The starting design was a small helical binder set against the alkyl hydroperoxide reductase AhpD from Alteromonas.

Target sequence: MTNALTPNYLYQHYPNIPTSLTSLVSEHTSDALPSKLIHLVRLLASQINNCEFCQNMHIQEALKDGDTLQRIDALPTWKSCLLFTEQEKQALLWTKTLTLLHENNNIADEYKDTLEAFGEQRFMALTTVILQINSWNRIAKGLGF

Starting binder sequence: NNFAFKFSDIAFPVIALIEDVDSLDELKELFEKLGFDFTKEEINEALYLLDEMGGFSDEIMEKIRKFKV

The two are predicted to dock like this:
Amino acid sequence: MTNALTPNYLYQHYPNIPTSLTSLVSEHTSDALPSKLIHLVRLLASQINNCEFCQNMHIQEALKDGDTLQRIDALPTWKSCLLFTEQEKQALLWTKTLTLLHENNNIADEYKDTLEAFGEQRFMALTTVILQINSWNRIAKGLGF
Amino acid sequence: NNFAFKFSDIAFPVIALIEDVDSLDELKELFEKLGFDFTKEEINEALYLLDEMGGFSDEIMEKIRKFKV
Repeated sequence: MTNALTPNYLYQHYPNIPTSLTSLVSEHTSDALPSKLIHLVRLLASQINNCEFCQNMHIQEALKDGDTLQRIDALPTWKSCLLFTEQEKQALLWTKTLTLLHENNNIADEYKDTLEAFGEQRFMALTTVILQINSWNRIAKGLGF
Repeated sequence: NNFAFKFSDIAFPVIALIEDVDSLDELKELFEKLGFDFTKEEINEALYLLDEMGGFSDEIMEKIRKFKV
């Protein structure tokens, strides 16, 4: 039998991985972005990456922070949904683009539009959240959590 | 205020490590040894939300319910 890594084994023997990922989204990041937006970004990335555990976590975060089941249920079709603001849609577009790099030929345009919509500090905070959740999705999904 | 965005950062290691300890205090100590700086208050709030979520093994759910304050 191959020695599969468990979540326990990861945290006990490779704690630098989860501690670094936790540190990546700092208090500065949470101050720069609305927490509801962070939940939507993390949920959408987790949906795209098919991480059911991550999806369940981010649904609960969103609900506890006052989001609605209507917006959560609509998230997979966010682009055409009137429940999301234009700024939210721009963040969700950037989330999709960075999550599915192989599928987008217009990254430069989306970079420009997202930077314009958020400004440098919030754009980098958004990008950092996307990087963190994609890394967690890879760990959770890839290691079988 | 900021707990909502931190929940998953706390929840993952709680689920991974809770079977190794017998109390919230021991869980906090283990987090500190591994390099996490979560407060007991944050861990406890995560335990409440994890209990509400459910869906974990019986042993994990029993410890979640036992440890929360």

The binder's first helix made most of the contacts, running from the target's D65 and R42, past M57, F53 and W136, to N8, Y11 and Q12. Binder loop residues F36 and F38 lay near the target's T22, and the third helix reached the target's Q60 and K64. Every structure and outcome here is a computed prediction, with no binding experiment behind it. Each variant was built on the current lead, initially this design, and compared with it.

The first variant combined A4F and P13V in the first helix, and ranked lower. F4 added the target's K64 to alanine's contact with D65, while V13 touched the target's Y11 as proline had. These contacts do not explain the decline.

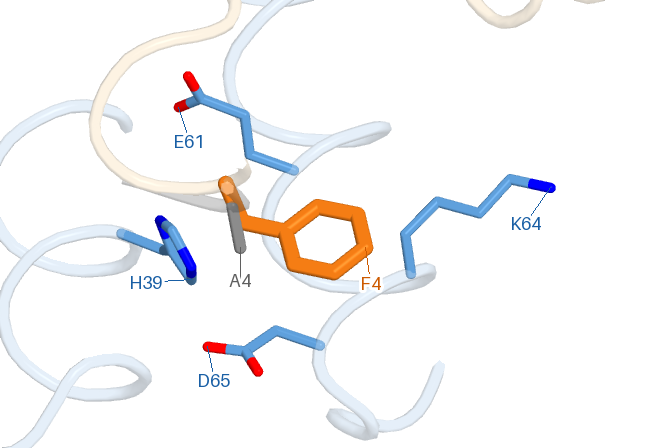
A4F near the target's K64 and D65, with the old side chain gray, the new one orange and target residues blue. The close-ups each come from a single predicted structure, whose polar contacts are dashed; only those that persist from model to model count as bonds in the text.

S8N with D9H was predicted to be strongly deleterious. The binder's S8 had hydrogen-bonded to the target's E61, including through the backbone; asparagine gave this up and rested against the target's R42. H9 only grazed the target's T22, and the backbone bond from binder F5 to R42 disappeared. A small hydroxyl may suit this spot by bonding to the carboxylate at close range.

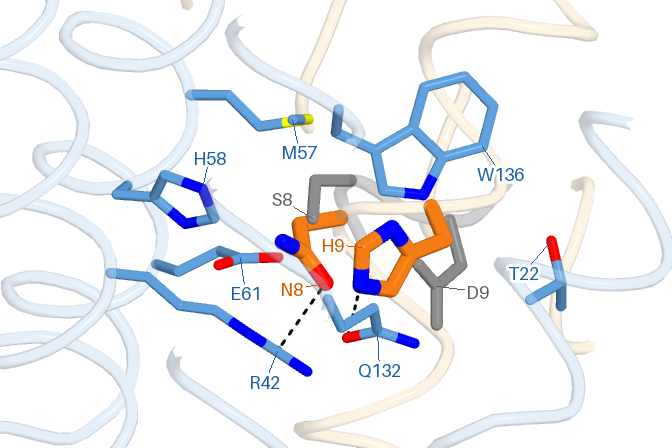
S8N and D9H with the target's T22, R42 and E61.

A16Y and D20A together ranked far worse. Y16 kept alanine's contacts and also reached the target's F145, but A20 could not replace aspartate's hydrogen bonds to the target's N8 and Q12. Binder F12 also left the target's W136. Lost polar anchoring, extra bulk or both may have outweighed the added packing.

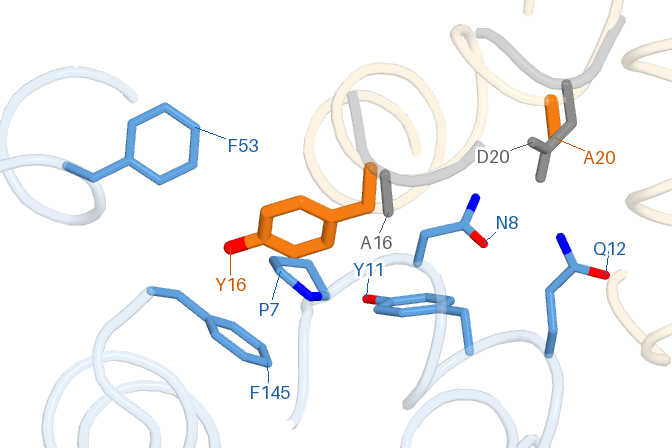
A16Y and D20A with the target's P7, N8, Y11, Q12 and F145.

A4Y with F12M was expected to help, and became the current lead. Y4 lay against the target's K64 as well as D65. M12 kept phenylalanine's contacts with the target's F53 and W136 but lost M57. A flexible methionine may settle more easily between those rings, though the gain belongs to the pair.

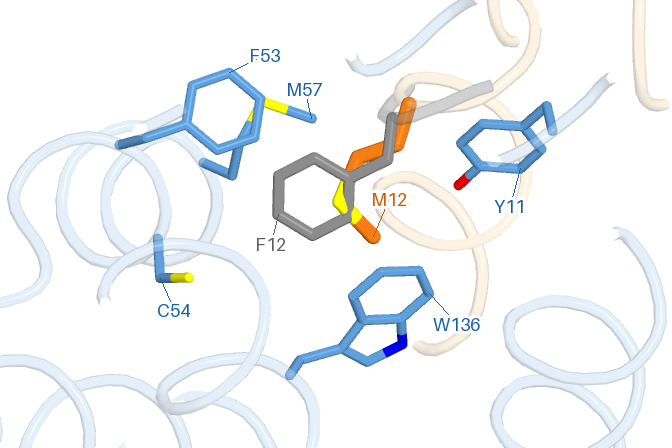
F12M among the target's F53, M57 and W136.

The variant carrying F7N and P13Y ranked much lower. No reliable bound arrangement emerged, so its contacts cannot be read. F7 had covered the target's M57 and E61, and P13 had sat against the target's Y11. Removing a hydrophobic ring or crowding a compact site could each have been disruptive.

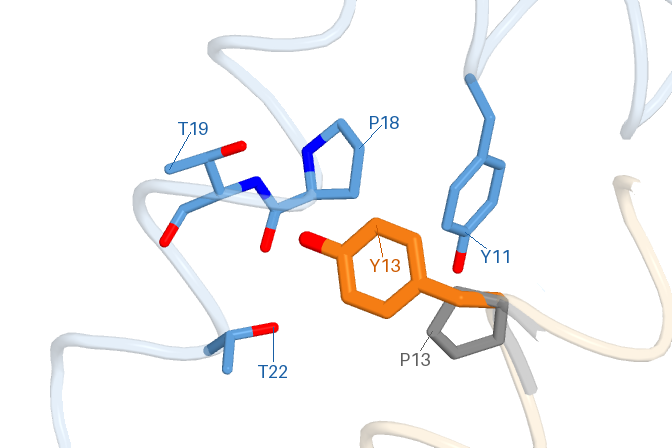
P13Y with the target's Y11, P18, T19 and T22.

M12I plus F38Y was expected to hurt badly. I12 kept the target's F53 but exchanged W136 for Y11, and loop residue Y38 scarcely reached the target's T22, where phenylalanine had packed. Isoleucine is shorter than methionine and branches near the backbone, which may have put W136 out of reach.

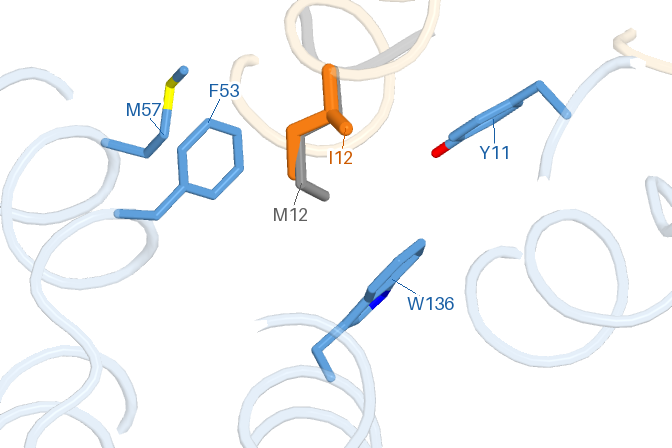
M12I with the target's Y11, F53 and W136.

L17K and M53F, in the first and third helices, were predicted to be highly deleterious. The model could not place this binder with confidence. L17 had rested on the target's Y11 and Q12, and M53 on its Q60. Adding charge to a packing site, or a rigid ring in place of a flexible chain, may have been responsible.

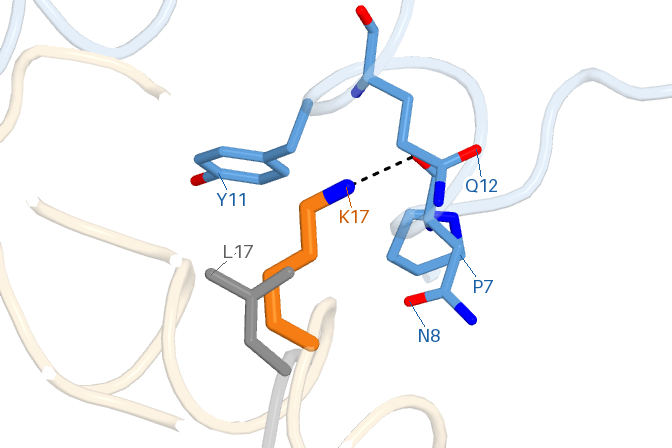
L17K with the target's P7, N8, Y11 and Q12.

N2K with Y4E ranked worse. Where asparagine had no steady contact, K2 touched the target's E27 and formed a salt bridge with D31. E4, however, put a negative charge beside the target's D65 and no longer touched K64, whose salt bridge with binder E52 also vanished. Repulsion plausibly cost more than the new charge pair returned.

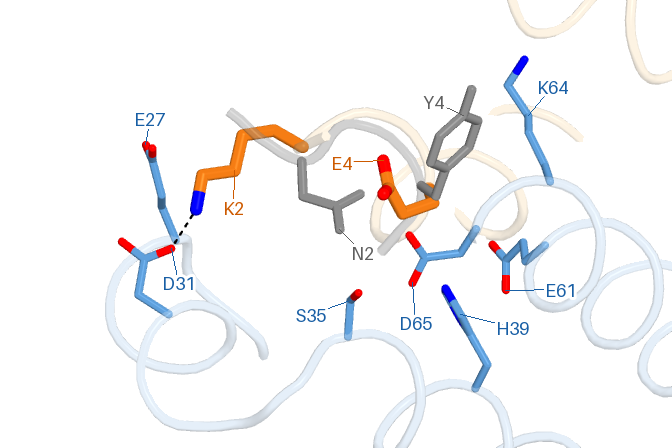
Y4E and N2K with the target's E27, D31, K64 and D65.

Y4S with M12F, which restored the original phenylalanine, was expected to hurt. S4 hydrogen-bonded to the target's D65 but gave up tyrosine's packing there and on K64. F12 added the target's C54 and M57 to F53 and W136. Broader contact at position 12 was therefore no guarantee of a better design, although either change could have caused the drop.

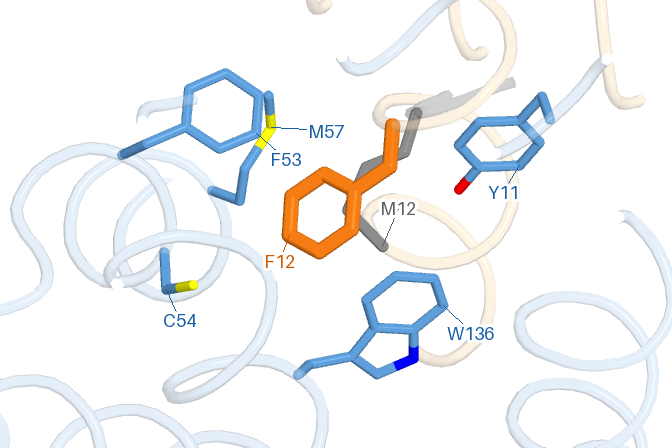
M12F with the target's F53, C54, M57 and W136.

L34I and L49M ranked higher, and both were carried forward. In the second helix, I34 touched the target's Y11 where leucine had touched P15. In the third, M49 stayed against the target's K64, and nearby binder M53 regained contact with the target's M57. These conservative changes may have refined the fit, but the contacts single out neither.

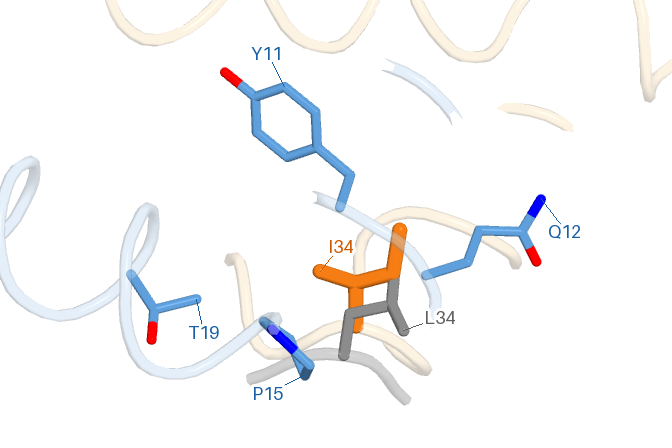
L34I with the target's Y11, Q12, P15 and T19.

M12V with G35S was predicted to be deleterious. Like isoleucine, V12 touched the target's Y11 and F53 and missed W136, again suggesting that a short, branched side chain suits this site poorly. In the loop, S35 remained as marginal to the target's T19 as glycine had been.

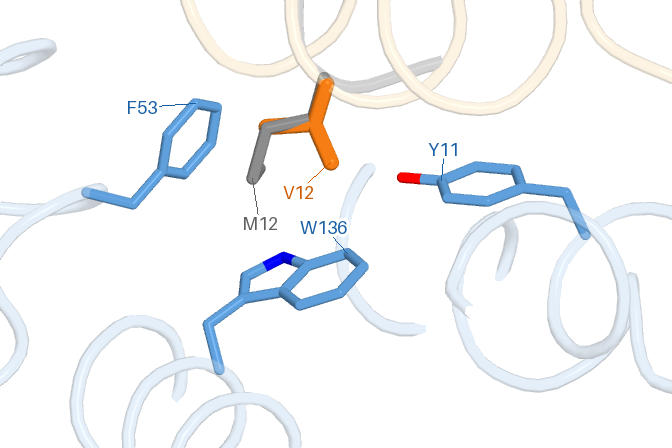
M12V with the target's Y11, F53 and W136.

P13D and A16Q together ranked far lower. D13 added hydrogen bonds to the target's Y11 and T22. Q16 still packed on the target's P7 and Y11 but lost the backbone bond to N8, and binder F5 lost its backbone bond to the target's R42. The polar replacements may have shifted the helix, and burying a carboxylate can cost more than its hydrogen bonds repay.

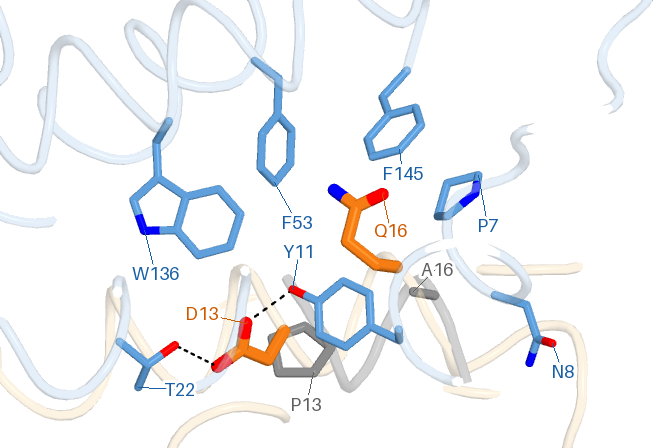
A16Q and P13D with the target's P7, N8, Y11 and T22.

The loop changes F36Y and F38D were expected to hurt considerably. F36 had spread across the target's Y11, P18, T19 and T22, whereas tyrosine kept only Y11 and T19. D38 lost phenylalanine's hold on T22, and even distant binder Y4 left the target's K64 and D65. The nonpolar loop rings may help seat the whole binder.

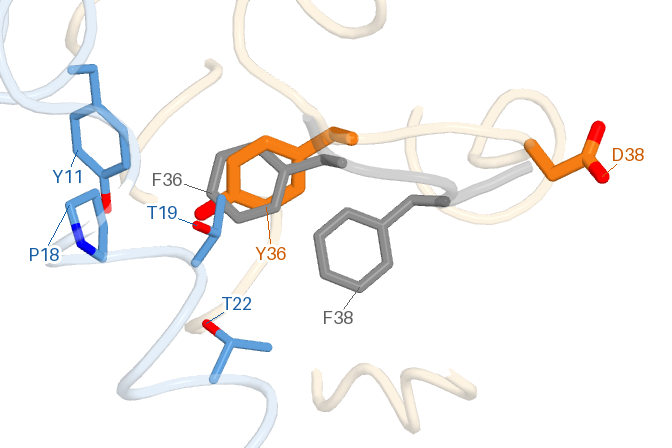
F36Y and F38D with the target's Y11, P18, T19 and T22.

F5I with P13A was predicted to be beneficial, and became the current lead. I5 left the target's V25, S26 and E27 for S35 and I38, keeping S30 and the backbone bond to R42. A13 still touched the target's Y11, and binder D9 gained a hydrogen bond to the target's W136. Binder K6 lost a salt bridge to E27, and binder I34 left Y11. Isoleucine may fit better beside I38, and alanine generally favors a helix more than proline does, but the effects were not separated.

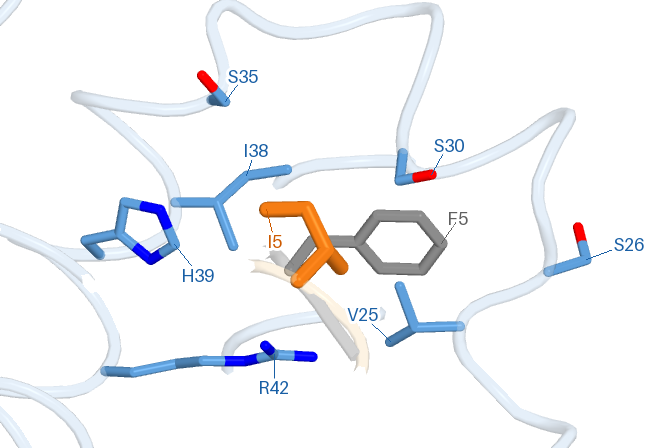
F5I with the target's V25, S26, S30, S35, I38 and R42.

F7V and E52R ranked worse. V7 kept the target's E61 but no longer reached M57. R52 traded glutamate's salt bridge with the target's K64 for a hydrogen bond to Q60, and binder M49 also left K64. A smaller hydrophobic side chain and a reversed charge near lysine were both plausible costs.

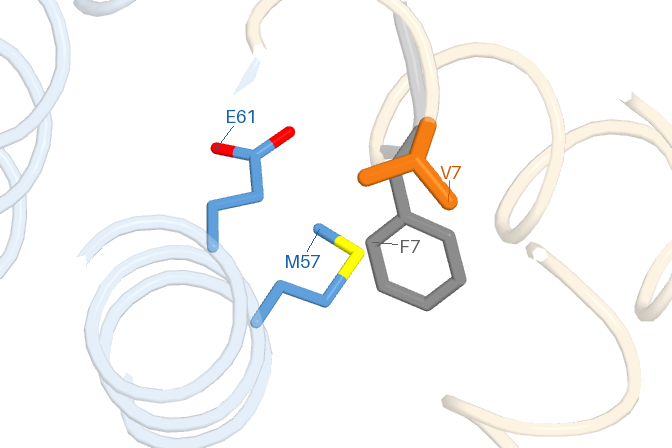
F7V with the target's M57 and E61.

I5V with M49I was predicted to be roughly neutral, so the current lead stayed. V5 reproduced isoleucine's packing on the target's S30, S35 and I38 and its backbone bond to R42. I49 kept the target's K64 but lost Q60. Both sites appeared to tolerate a somewhat shorter aliphatic side chain.

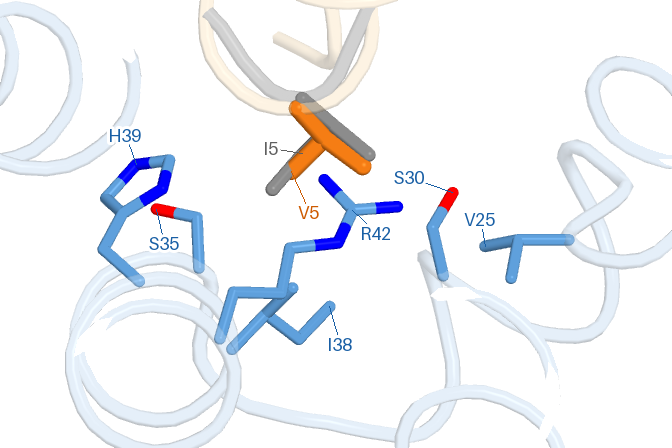
I5V with the target's S30, S35, I38 and R42.

I5H and F7A ranked lower. H5 kept the backbone bond to the target's R42, hydrogen-bonded to S30 and touched E27, but left S35 and I38. A7, like valine, touched the target's E61 without reaching M57, and the salt bridge from binder E52 to K64 was lost. The new polar contact apparently did not compensate.

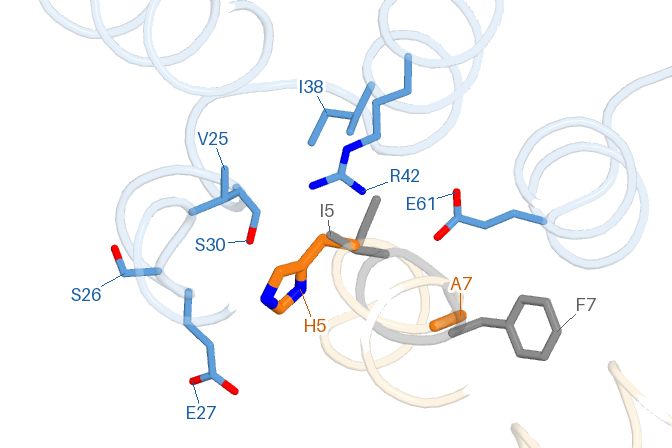
I5H and F7A with the target's E27, S30, I38, R42 and E61.

The best design overall carried A4Y, F5I, F12M, P13A, L34I and L49M. It ranked far better than the start, and its interface was predicted with confidence.

Final binder sequence: NNFYIKFSDIAMAVIALIEDVDSLDELKELFEKIGFDFTKEEINEALYMLDEMGGFSDEIMEKIRKFKV

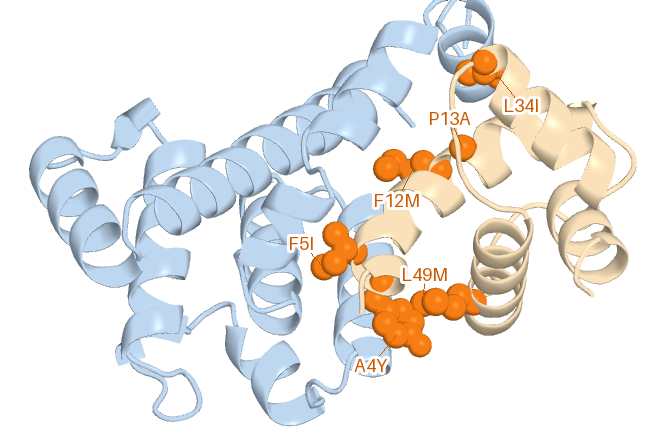
The final complex, with the target pale blue, the binder pale orange and side chains that differ from the start as orange spheres.

Because changes always came in pairs, the preferences at single positions remain inferences. The predictions favor a first helix that carries the interface, with tyrosine at binder position 4 against the target's K64 and D65, isoleucine or valine at 5 beside I38, phenylalanine at 7 over M57, and methionine at 12 reaching F53 and W136. Around the target's Y11, they favor alanine at 13 and 16 and leucine at 17. Binder S8, D9 and D20 supply hydrogen bonds to the target's E61, W136 and N8/Q12, respectively. Elsewhere, the favored binder keeps F36 and F38 near the target's T22, aliphatic side chains at 34 and 49, methionine at 53, and E52 paired with the target's K64.

The predictions disfavor negative charge beside the target's D65, positive charge facing its K64, short branched side chains at binder position 12, small ones at 7, larger or charged replacements at 13 and 16, and more polar replacements for the loop phenylalanines. Above all, they favor preserving the existing packing and hydrogen bonds over trading them for a new contact.